Designing a minibinder against a Pseudomonas syringae transcriptional regulator

The chemical problem at this site is to cover a hydrophobic patch while accommodating the carboxylates and polar groups around it. The target is a DNA-binding transcriptional regulator from the Pseudomonas syringae group, possibly just one domain of it. Its site is mostly helical, with leucine, methionine and alanine side chains lying among acidic residues and glutamines. All structures and outcomes here are computed, and none comes from an experiment.

Target sequence: MLNAHNVTSLCNLMSELYILLANAVAERWQSEDDLAPFMQSQQRLQASFEQQDVRMFVEESFNVMRAAYPFANNLYLEETVENLQPSMSRSYFLALEQRKAEMSEYLTLFGDMLAAVLTRDLAQIRVVLTRYCQRSCQLVLSALEAS

Starting binder, 82 residues: NIIREIRRMLRRMLRRARRLRRRLEAAAASSSSSSFASFSSSSSSSSESALEKELSKLRKLILQNLLLLYKAKQKEDDDDDD

The predicted pose of the binder on its target:
Amino acid sequence: MLNAHNVTSLCNLMSELYILLANAVAERWQSEDDLAPFMQSQQRLQASFEQQDVRMFVEESFNVMRAAYPFANNLYLEETVENLQPSMSRSYFLALEQRKAEMSEYLTLFGDMLAAVLTRDLAQIRVVLTRYCQRSCQLVLSALEAS
Amino acid sequence: NIIREIRRMLRRMLRRARRLRRRLEAAAASSSSSSFASFSSSSSSSSESALEKELSKLRKLILQNLLLLYKAKQKEDDDDDD
Repeated sequence: MLNAHNVTSLCNLMSELYILLANAVAERWQSEDDLAPFMQSQQRLQASFEQQDVRMFVEESFNVMRAAYPFANNLYLEETVENLQPSMSRSYFLALEQRKAEMSEYLTLFGDMLAAVLTRDLAQIRVVLTRYCQRSCQLVLSALEAS
Repeated sequence: NIIREIRRMLRRMLRRARRLRRRLEAAAASSSSSSFASFSSSSSSSSESALEKELSKLRKLILQNLLLLYKAKQKEDDDDDD
């Protein structure tokens, strides 16, 4: 059952799981070719924002985390993210479709996260992903109240 | 050739970002060592804010240029397929 407490709890957990994934990429990427999937994701997010295609934007936002799995090399982390992410993805899509203007903020935050990964700045990764997840959690909570 | 120039610029920007981050970390360490002086926290916060803004601008520039590199590589690959 999704209520405000459960949504907040899930968001807090997912935030830490995503930080673990981003940290693994930041610590282990060696060449620009290692980063290609993330750059392609940034390009697709930009394109979906320009087209105002919320479905594509949300799908890419969550699909990019799977590109981080080889860097983390942690089957339990992968399994946990895969089990929990569909609820977040659906809730985020429904909420964001009602507030399409917010896509630009999430696109900016995603770019900030990639820039932190590129500079291997683990402290900045935590700052950016914590903010990203707090903002998306607020978005989902707002949509639950309006229903 | 354009790919090589972008790579050179990226390497320079990454080195500069690492230096700025080390300066920011050093400034933060100095602030925490004066736990009895509240004013040094304020002063350090102002100096750290300037370094944070510069690093933030540089990080965005690095991302923009890496994206340009990837677009250039994609165009080169497409041309080779023809």

In the starting model, the binder's second helix lays I62, L63, L66, L67 and Y70 across a surface that includes target A36, M39, L114 and L118. Its first helix contributes R7, L14 and R21. Each mutant is compared with its parent, the best design up to that point.

Mutant 1. L66M ranks far higher than the starting design and becomes the parent. In the second helix, methionine lies against target M39 and L118, just as leucine does. Binder L63 loses contact with target M39, and binder K73 loses its salt bridge to target D33. These contacts do not explain so large a gain, though the flexible, unbranched side chain may fit the same hydrophobic surface with less strain.

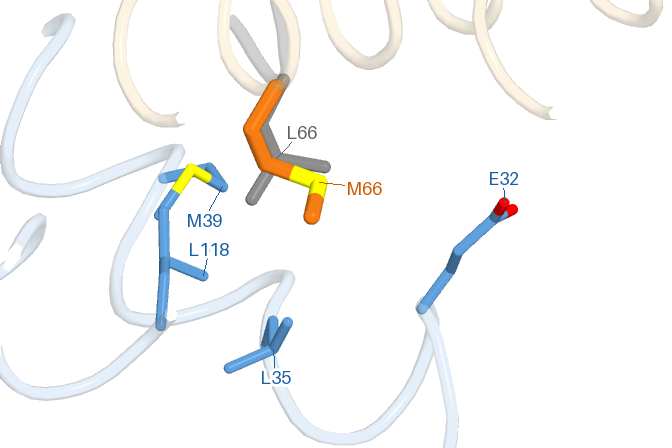
L66M beside target E32, L35, M39 and L118, with the old side chain gray, the new one orange and target residues blue. Throughout, dashed lines are the polar contacts of just the one model drawn; the text goes by what most predictions agree on, which may be fewer bonds.

Mutant 2. L69F, a turn further along, is computed to be unfavorable and is dropped. Both side chains rest on target E32, but the surrounding charges rearrange: binder K73 trades its salt bridge with target E32 for one with target D33, while binder R11 pairs with target E32. The ring may be awkwardly bulky at this acidic edge.

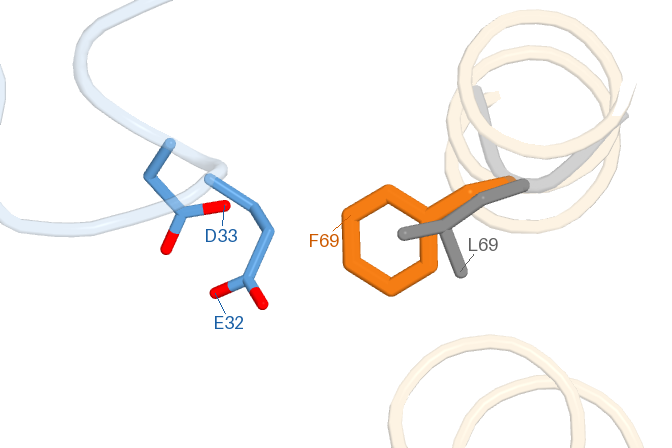
L69F with target E32 and D33.

Mutant 3. L55Y with Y70R leaves the ranking about where it is, so the parent stays. Binder L55 only grazes target D121, whereas tyrosine hydrogen-bonds to it, and binder R59 loses its salt bridge to that aspartate. Arginine at 70 keeps the tyrosine's contacts with target A36 and M39, presumably through its aliphatic stem. The polar gains and losses may roughly cancel.

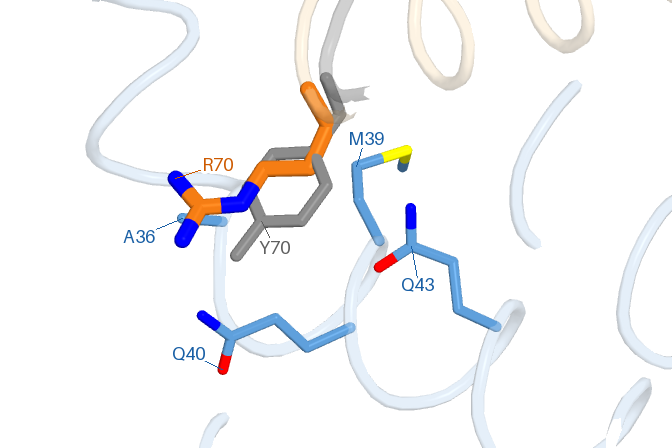
Y70R with target A36, M39, Q40 and Q43.

Mutant 4. S33A makes no appreciable difference to computed binding and is not kept. Neither serine nor alanine at this first-helix position holds a lasting contact with the target, so removing the hydroxyl would be expected to matter little.

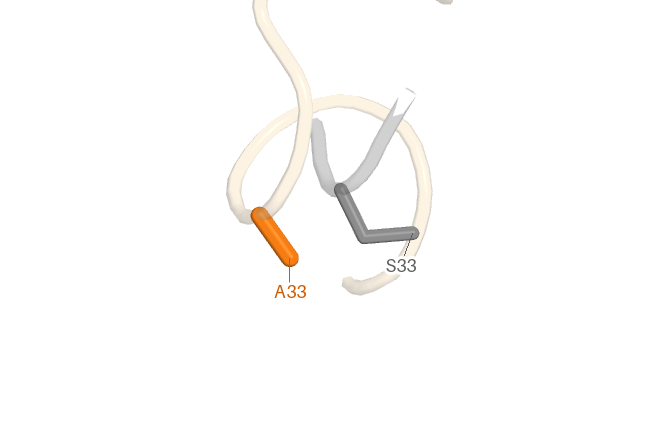
S33A, with no target residue near enough to draw.

Mutant 5. With L63A and Q74A together, computed binding goes down sharply, and both are discarded. Binder L63 sits against target G111, L114, A115 and L118, of which alanine reaches only A115. Binder Q74 also gives up a hydrogen bond to target Q43. A glycine and an alanine on the target helix should leave room for a sizeable nonpolar group, so unfilled space is a plausible cause, although this pair does not separate the replacements.

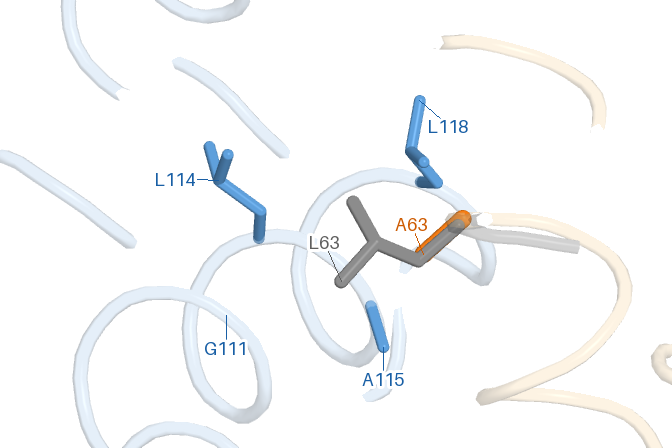
L63A with target G111, L114, A115 and L118.

Mutant 6. R7V plus K71H ranks lower, and the parent stands. In the first helix, R7 lies along target E32 and forms a salt bridge with it, while the short, neutral valine scarcely reaches it. Binder position 71 only brushes target Q43 with either side chain, but the hydrogen bond from binder Q74 to that glutamine disappears. The lost charge pair is a reasonable suspect, though K71H may contribute.

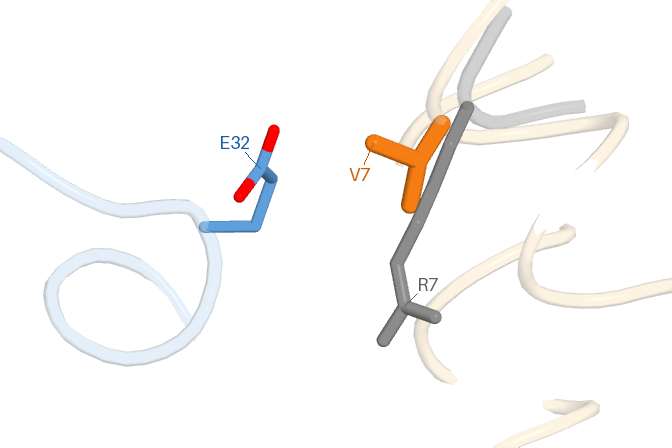
R7V with target E32.

Mutant 7. R59G with K73Y ranks level with the parent and is not carried forward. Glycine gives up the arginine's packing against target A115, T119 and Q124, its salt bridge to target D121 and its hydrogen bond to target Q124. Tyrosine at 73 turns a salt bridge with target E32 into a hydrogen bond. New contacts may compensate, including binder L14 with target W29 and binder L55 with target T119, or R59 may matter less than its contacts suggest.

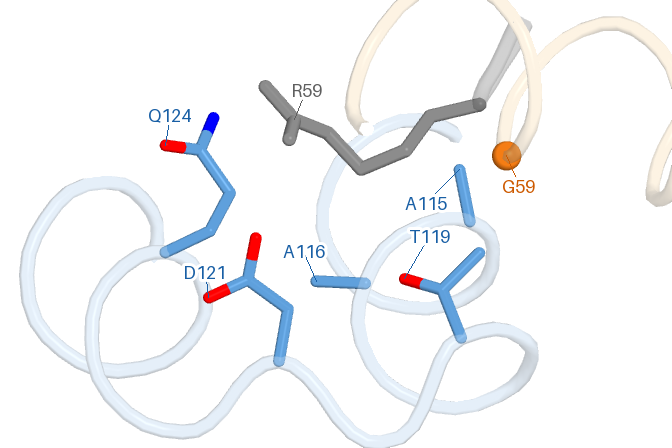
R59G with target A115, A116, T119, D121 and Q124.

Mutant 8. The combination of R7K and L69I ranks worse and is set aside. Both positions face target E32. Lysine at 7 still touches it but makes no salt bridge, and the β-branched isoleucine at 69 all but loses the leucine's contact. Positive charge alone may not substitute for arginine's reach and geometry, but either replacement could account for the drop.

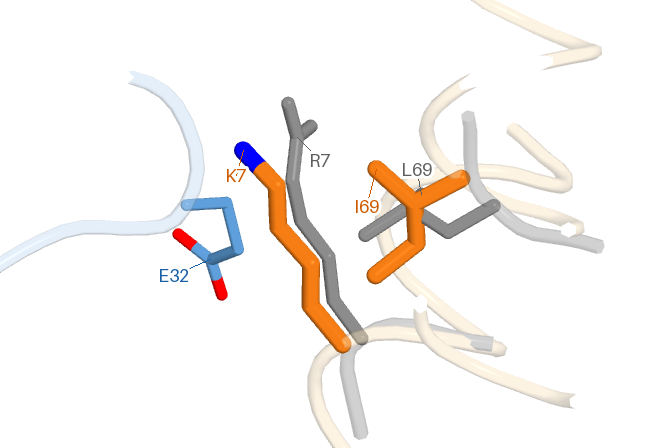
R7K and L69I with target E32.

Mutant 9. S43A is computed to be neutral, leaving the parent in place. This part of the second helix has no persistent contact with the target before or after, which probably explains its indifference.

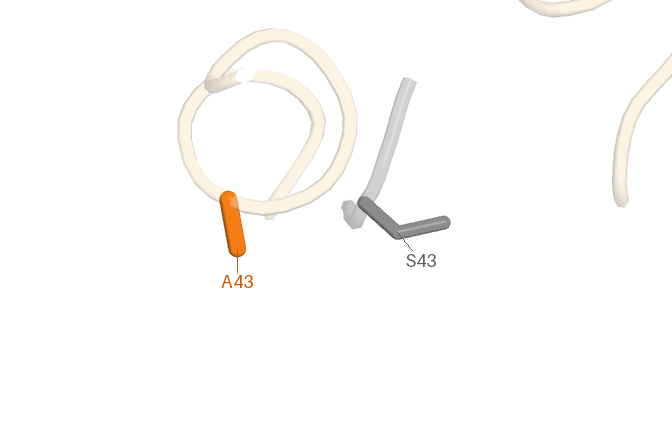
S43A, with the old binder overlaid on the new pose and no target residue close enough to show.

Mutant 10. Pairing R21K with L63F sends computed binding down, and neither is kept. At binder position 21, the hydrogen bond moves from the backbone of target T119 to that of target R120, while contact with target D121 remains. Phenylalanine at 63 retains the leucine's partners and also reaches target M39 and Q42. Wider contact need not mean a better fit: the ring may crowd the site, or the shifted hydrogen bond may be poorer.

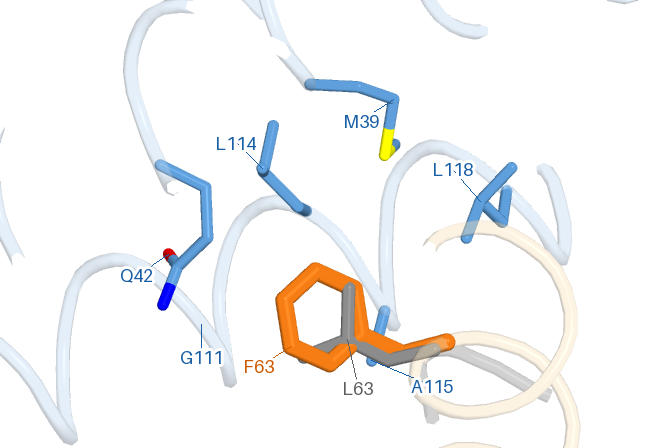
L63F with target M39, Q42, G111, L114, A115 and L118.

Mutant 11. F39P ranks about the same as the parent, which is retained. Binder position 39 makes no stable contact with the target in either form. Proline usually disrupts a helix, so the result suggests that the modelled interface is insensitive to this stretch, without showing that the fold is unharmed.

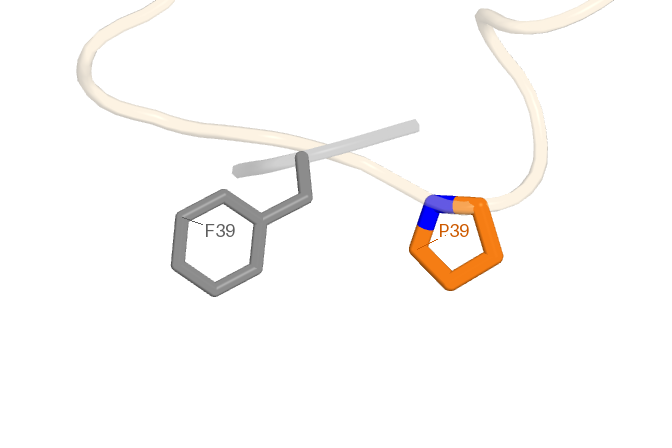
F39P, with the old binder superposed on the new pose and no target residue within drawing range.

Mutant 12. Q74D leaves computed binding essentially unchanged and is not adopted. The shorter aspartate, late in the second helix, loses the hydrogen bond to target Q43 and only skims that residue. The bond therefore looks dispensable, which points toward L63A as the main cost in mutant 5, with the caveat that position 74 is alanine there.

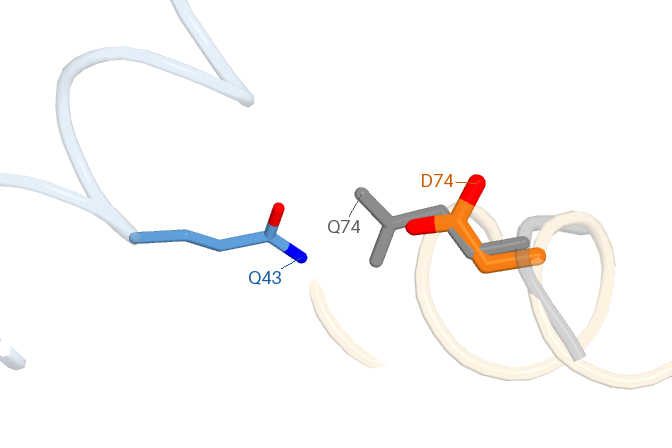
Q74D with target Q43.

Mutant 13. R21Y together with L69F ranks far lower, so the parent is unchanged. Tyrosine at 21 stays against target D121 but loses the hydrogen bond to the backbone of target T119, and binder R18 comes close to the like-charged target R120. Binder F69 still touches target E32, whose salt bridge with binder K73 again breaks. Because L69F alone costs less on the same parent, R21Y appears to add a penalty, perhaps through the missing hydrogen bond and the repulsion.

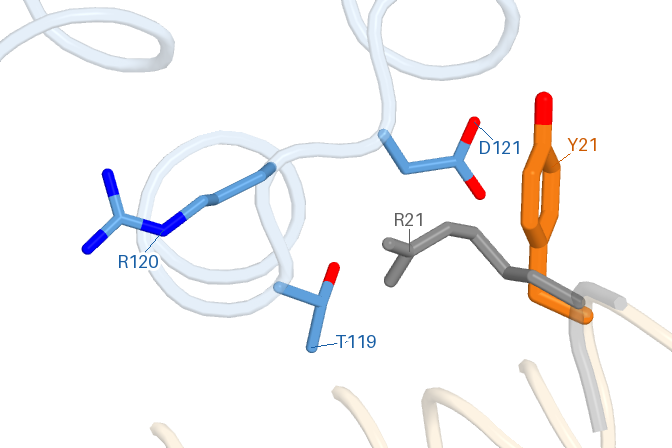
R21Y with target T119, R120 and D121.

Mutant 14. I62V together with Y70F ranks higher, and both join M66 in the new parent. Valine keeps the isoleucine's contact with target L118 and adds target T119. Phenylalanine keeps the tyrosine's contacts with target A36 and M39 and adds target E32, while binder M66 now reaches target L35. Trimming a methyl group and a hydroxyl may let the second helix settle more snugly, but the credit belongs to the pair.

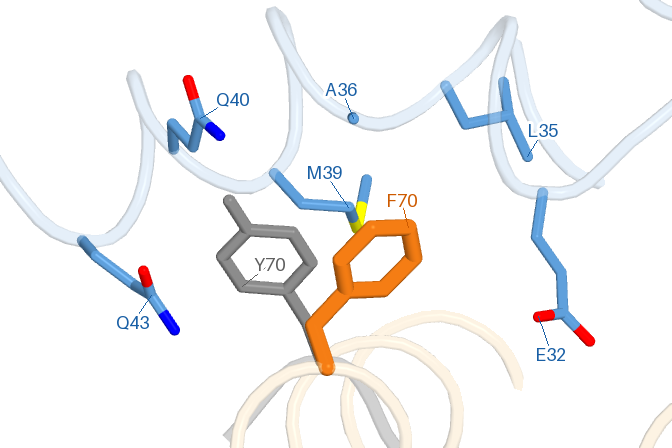
Y70F with target E32, L35, A36, M39, Q40 and Q43.

Mutant 15. L55Y with K71G is computed to be about neutral and is not taken up. Tyrosine at 55 turns a glancing contact with target D121 into packing and a hydrogen bond, while binder position 71 remains marginal to target Q43. As in mutant 3, binder R59 loses its salt bridge to target D121, suggesting that tyrosine and arginine compete for that carboxylate.

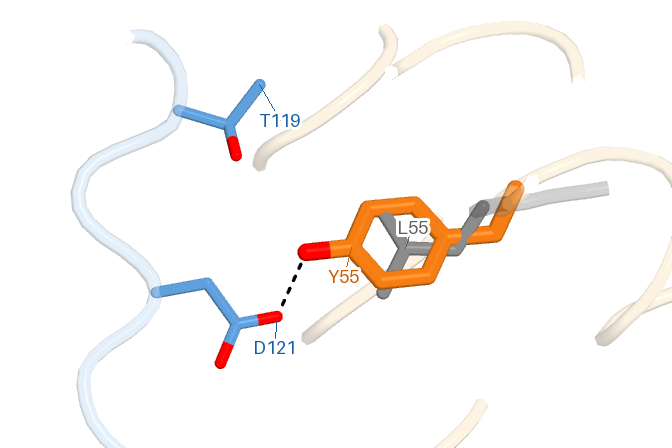
L55Y with target T119 and D121.

Mutant 16. A17S hardly moves the ranking, and the parent keeps its alanine. Either side chain rests against target T119 from the first helix. Serine gains no hydrogen bond to the target, so it seems to act simply as another small residue.

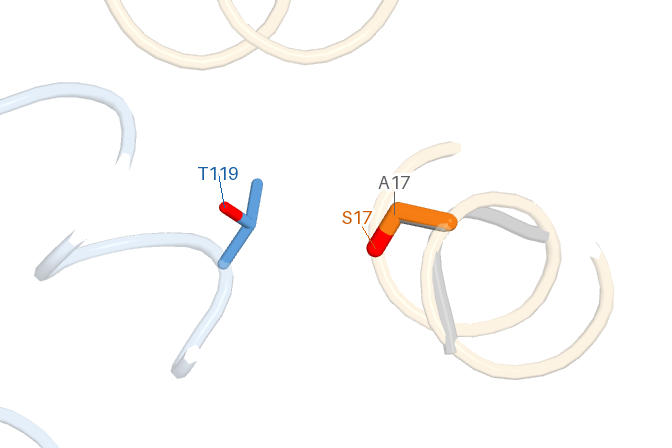
A17S with target T119.

Mutant 17. With L67I, computed binding holds steady, and leucine stays. Isoleucine preserves the contact with target Q42 and adds target M39, but binder L63 loses touch with target L118. Moving the branch point appears to redistribute the packing without improving it.

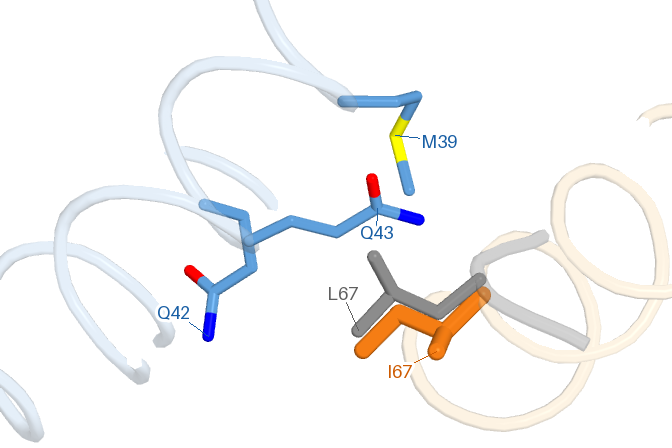
L67I with target M39, Q42 and Q43.

Mutant 18. L14F ranks alongside the parent and is not retained. Leucine at this first-helix position contacts target T119, whereas phenylalanine lies against target W29 and L118. These are suitable neighbors for an aromatic ring, but the exchange is apparently an even one.

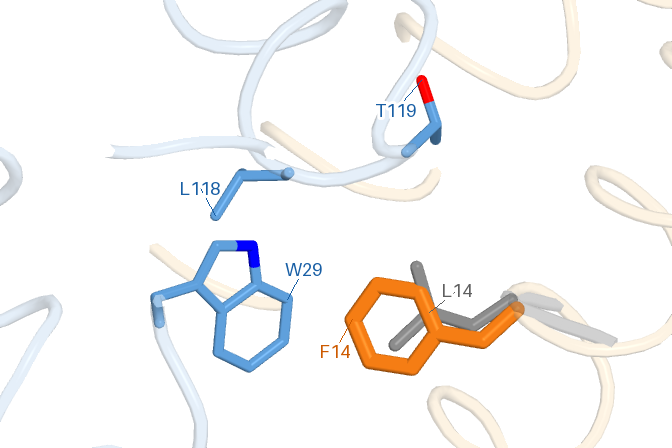
L14F with target W29, L118 and T119.

The best design overall is mutant 14, which carries I62V, L66M and Y70F. It ranks far higher than the start, and its interface is predicted with confidence.

Final sequence: NIIREIRRMLRRMLRRARRLRRRLEAAAASSSSSSFASFSSSSSSSSESALEKELSKLRKLVLQNMLLLFKAKQKEDDDDDD

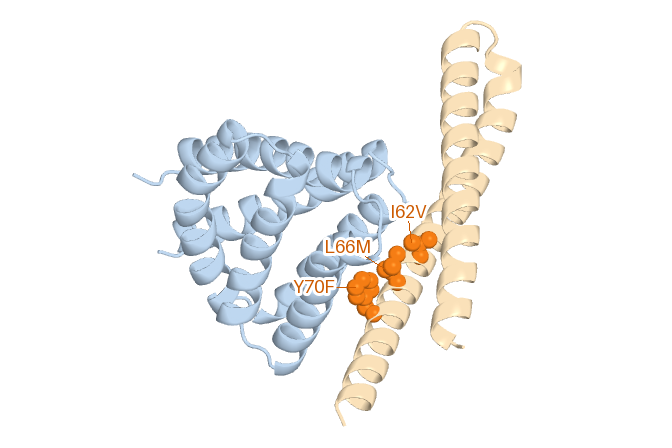
The whole final complex, with the target pale blue, the binder pale orange and the side chains that differ from the start as orange spheres.

What the predictions favor against this target is a closely fitted nonpolar face on the binder's second helix. The clearest preference is for methionine over leucine at 66, against target L35, M39 and L118. Valine at 62 and phenylalanine at 70 are favored as a pair, the first on target L118 and T119, the second on target E32, A36 and M39. Position 63, over target G111, L114, A115 and L118, is best left as leucine: mutants with alanine or phenylalanine there rank worse, although each carries a second replacement.

Around that face, the predictions favor keeping binder R7 for its salt bridge to target E32, binder L69 beside the same glutamate, and binder R21 for its hydrogen bond to the backbone of target T119. They argue directly against phenylalanine at 69 and, from paired replacements only, against exchanging either arginine. Binder positions 14, 17, 67 and 74 tolerate the replacements tried, as do the noncontacting positions 33, 39 and 43, and even the salt bridges of binder R59 and K73 can be given up together with little computed effect. Extra aromatic bulk or an extra hydrogen bond at the rim brings no predicted gain in these mutants, whereas modest changes of shape within the hydrophobic face can.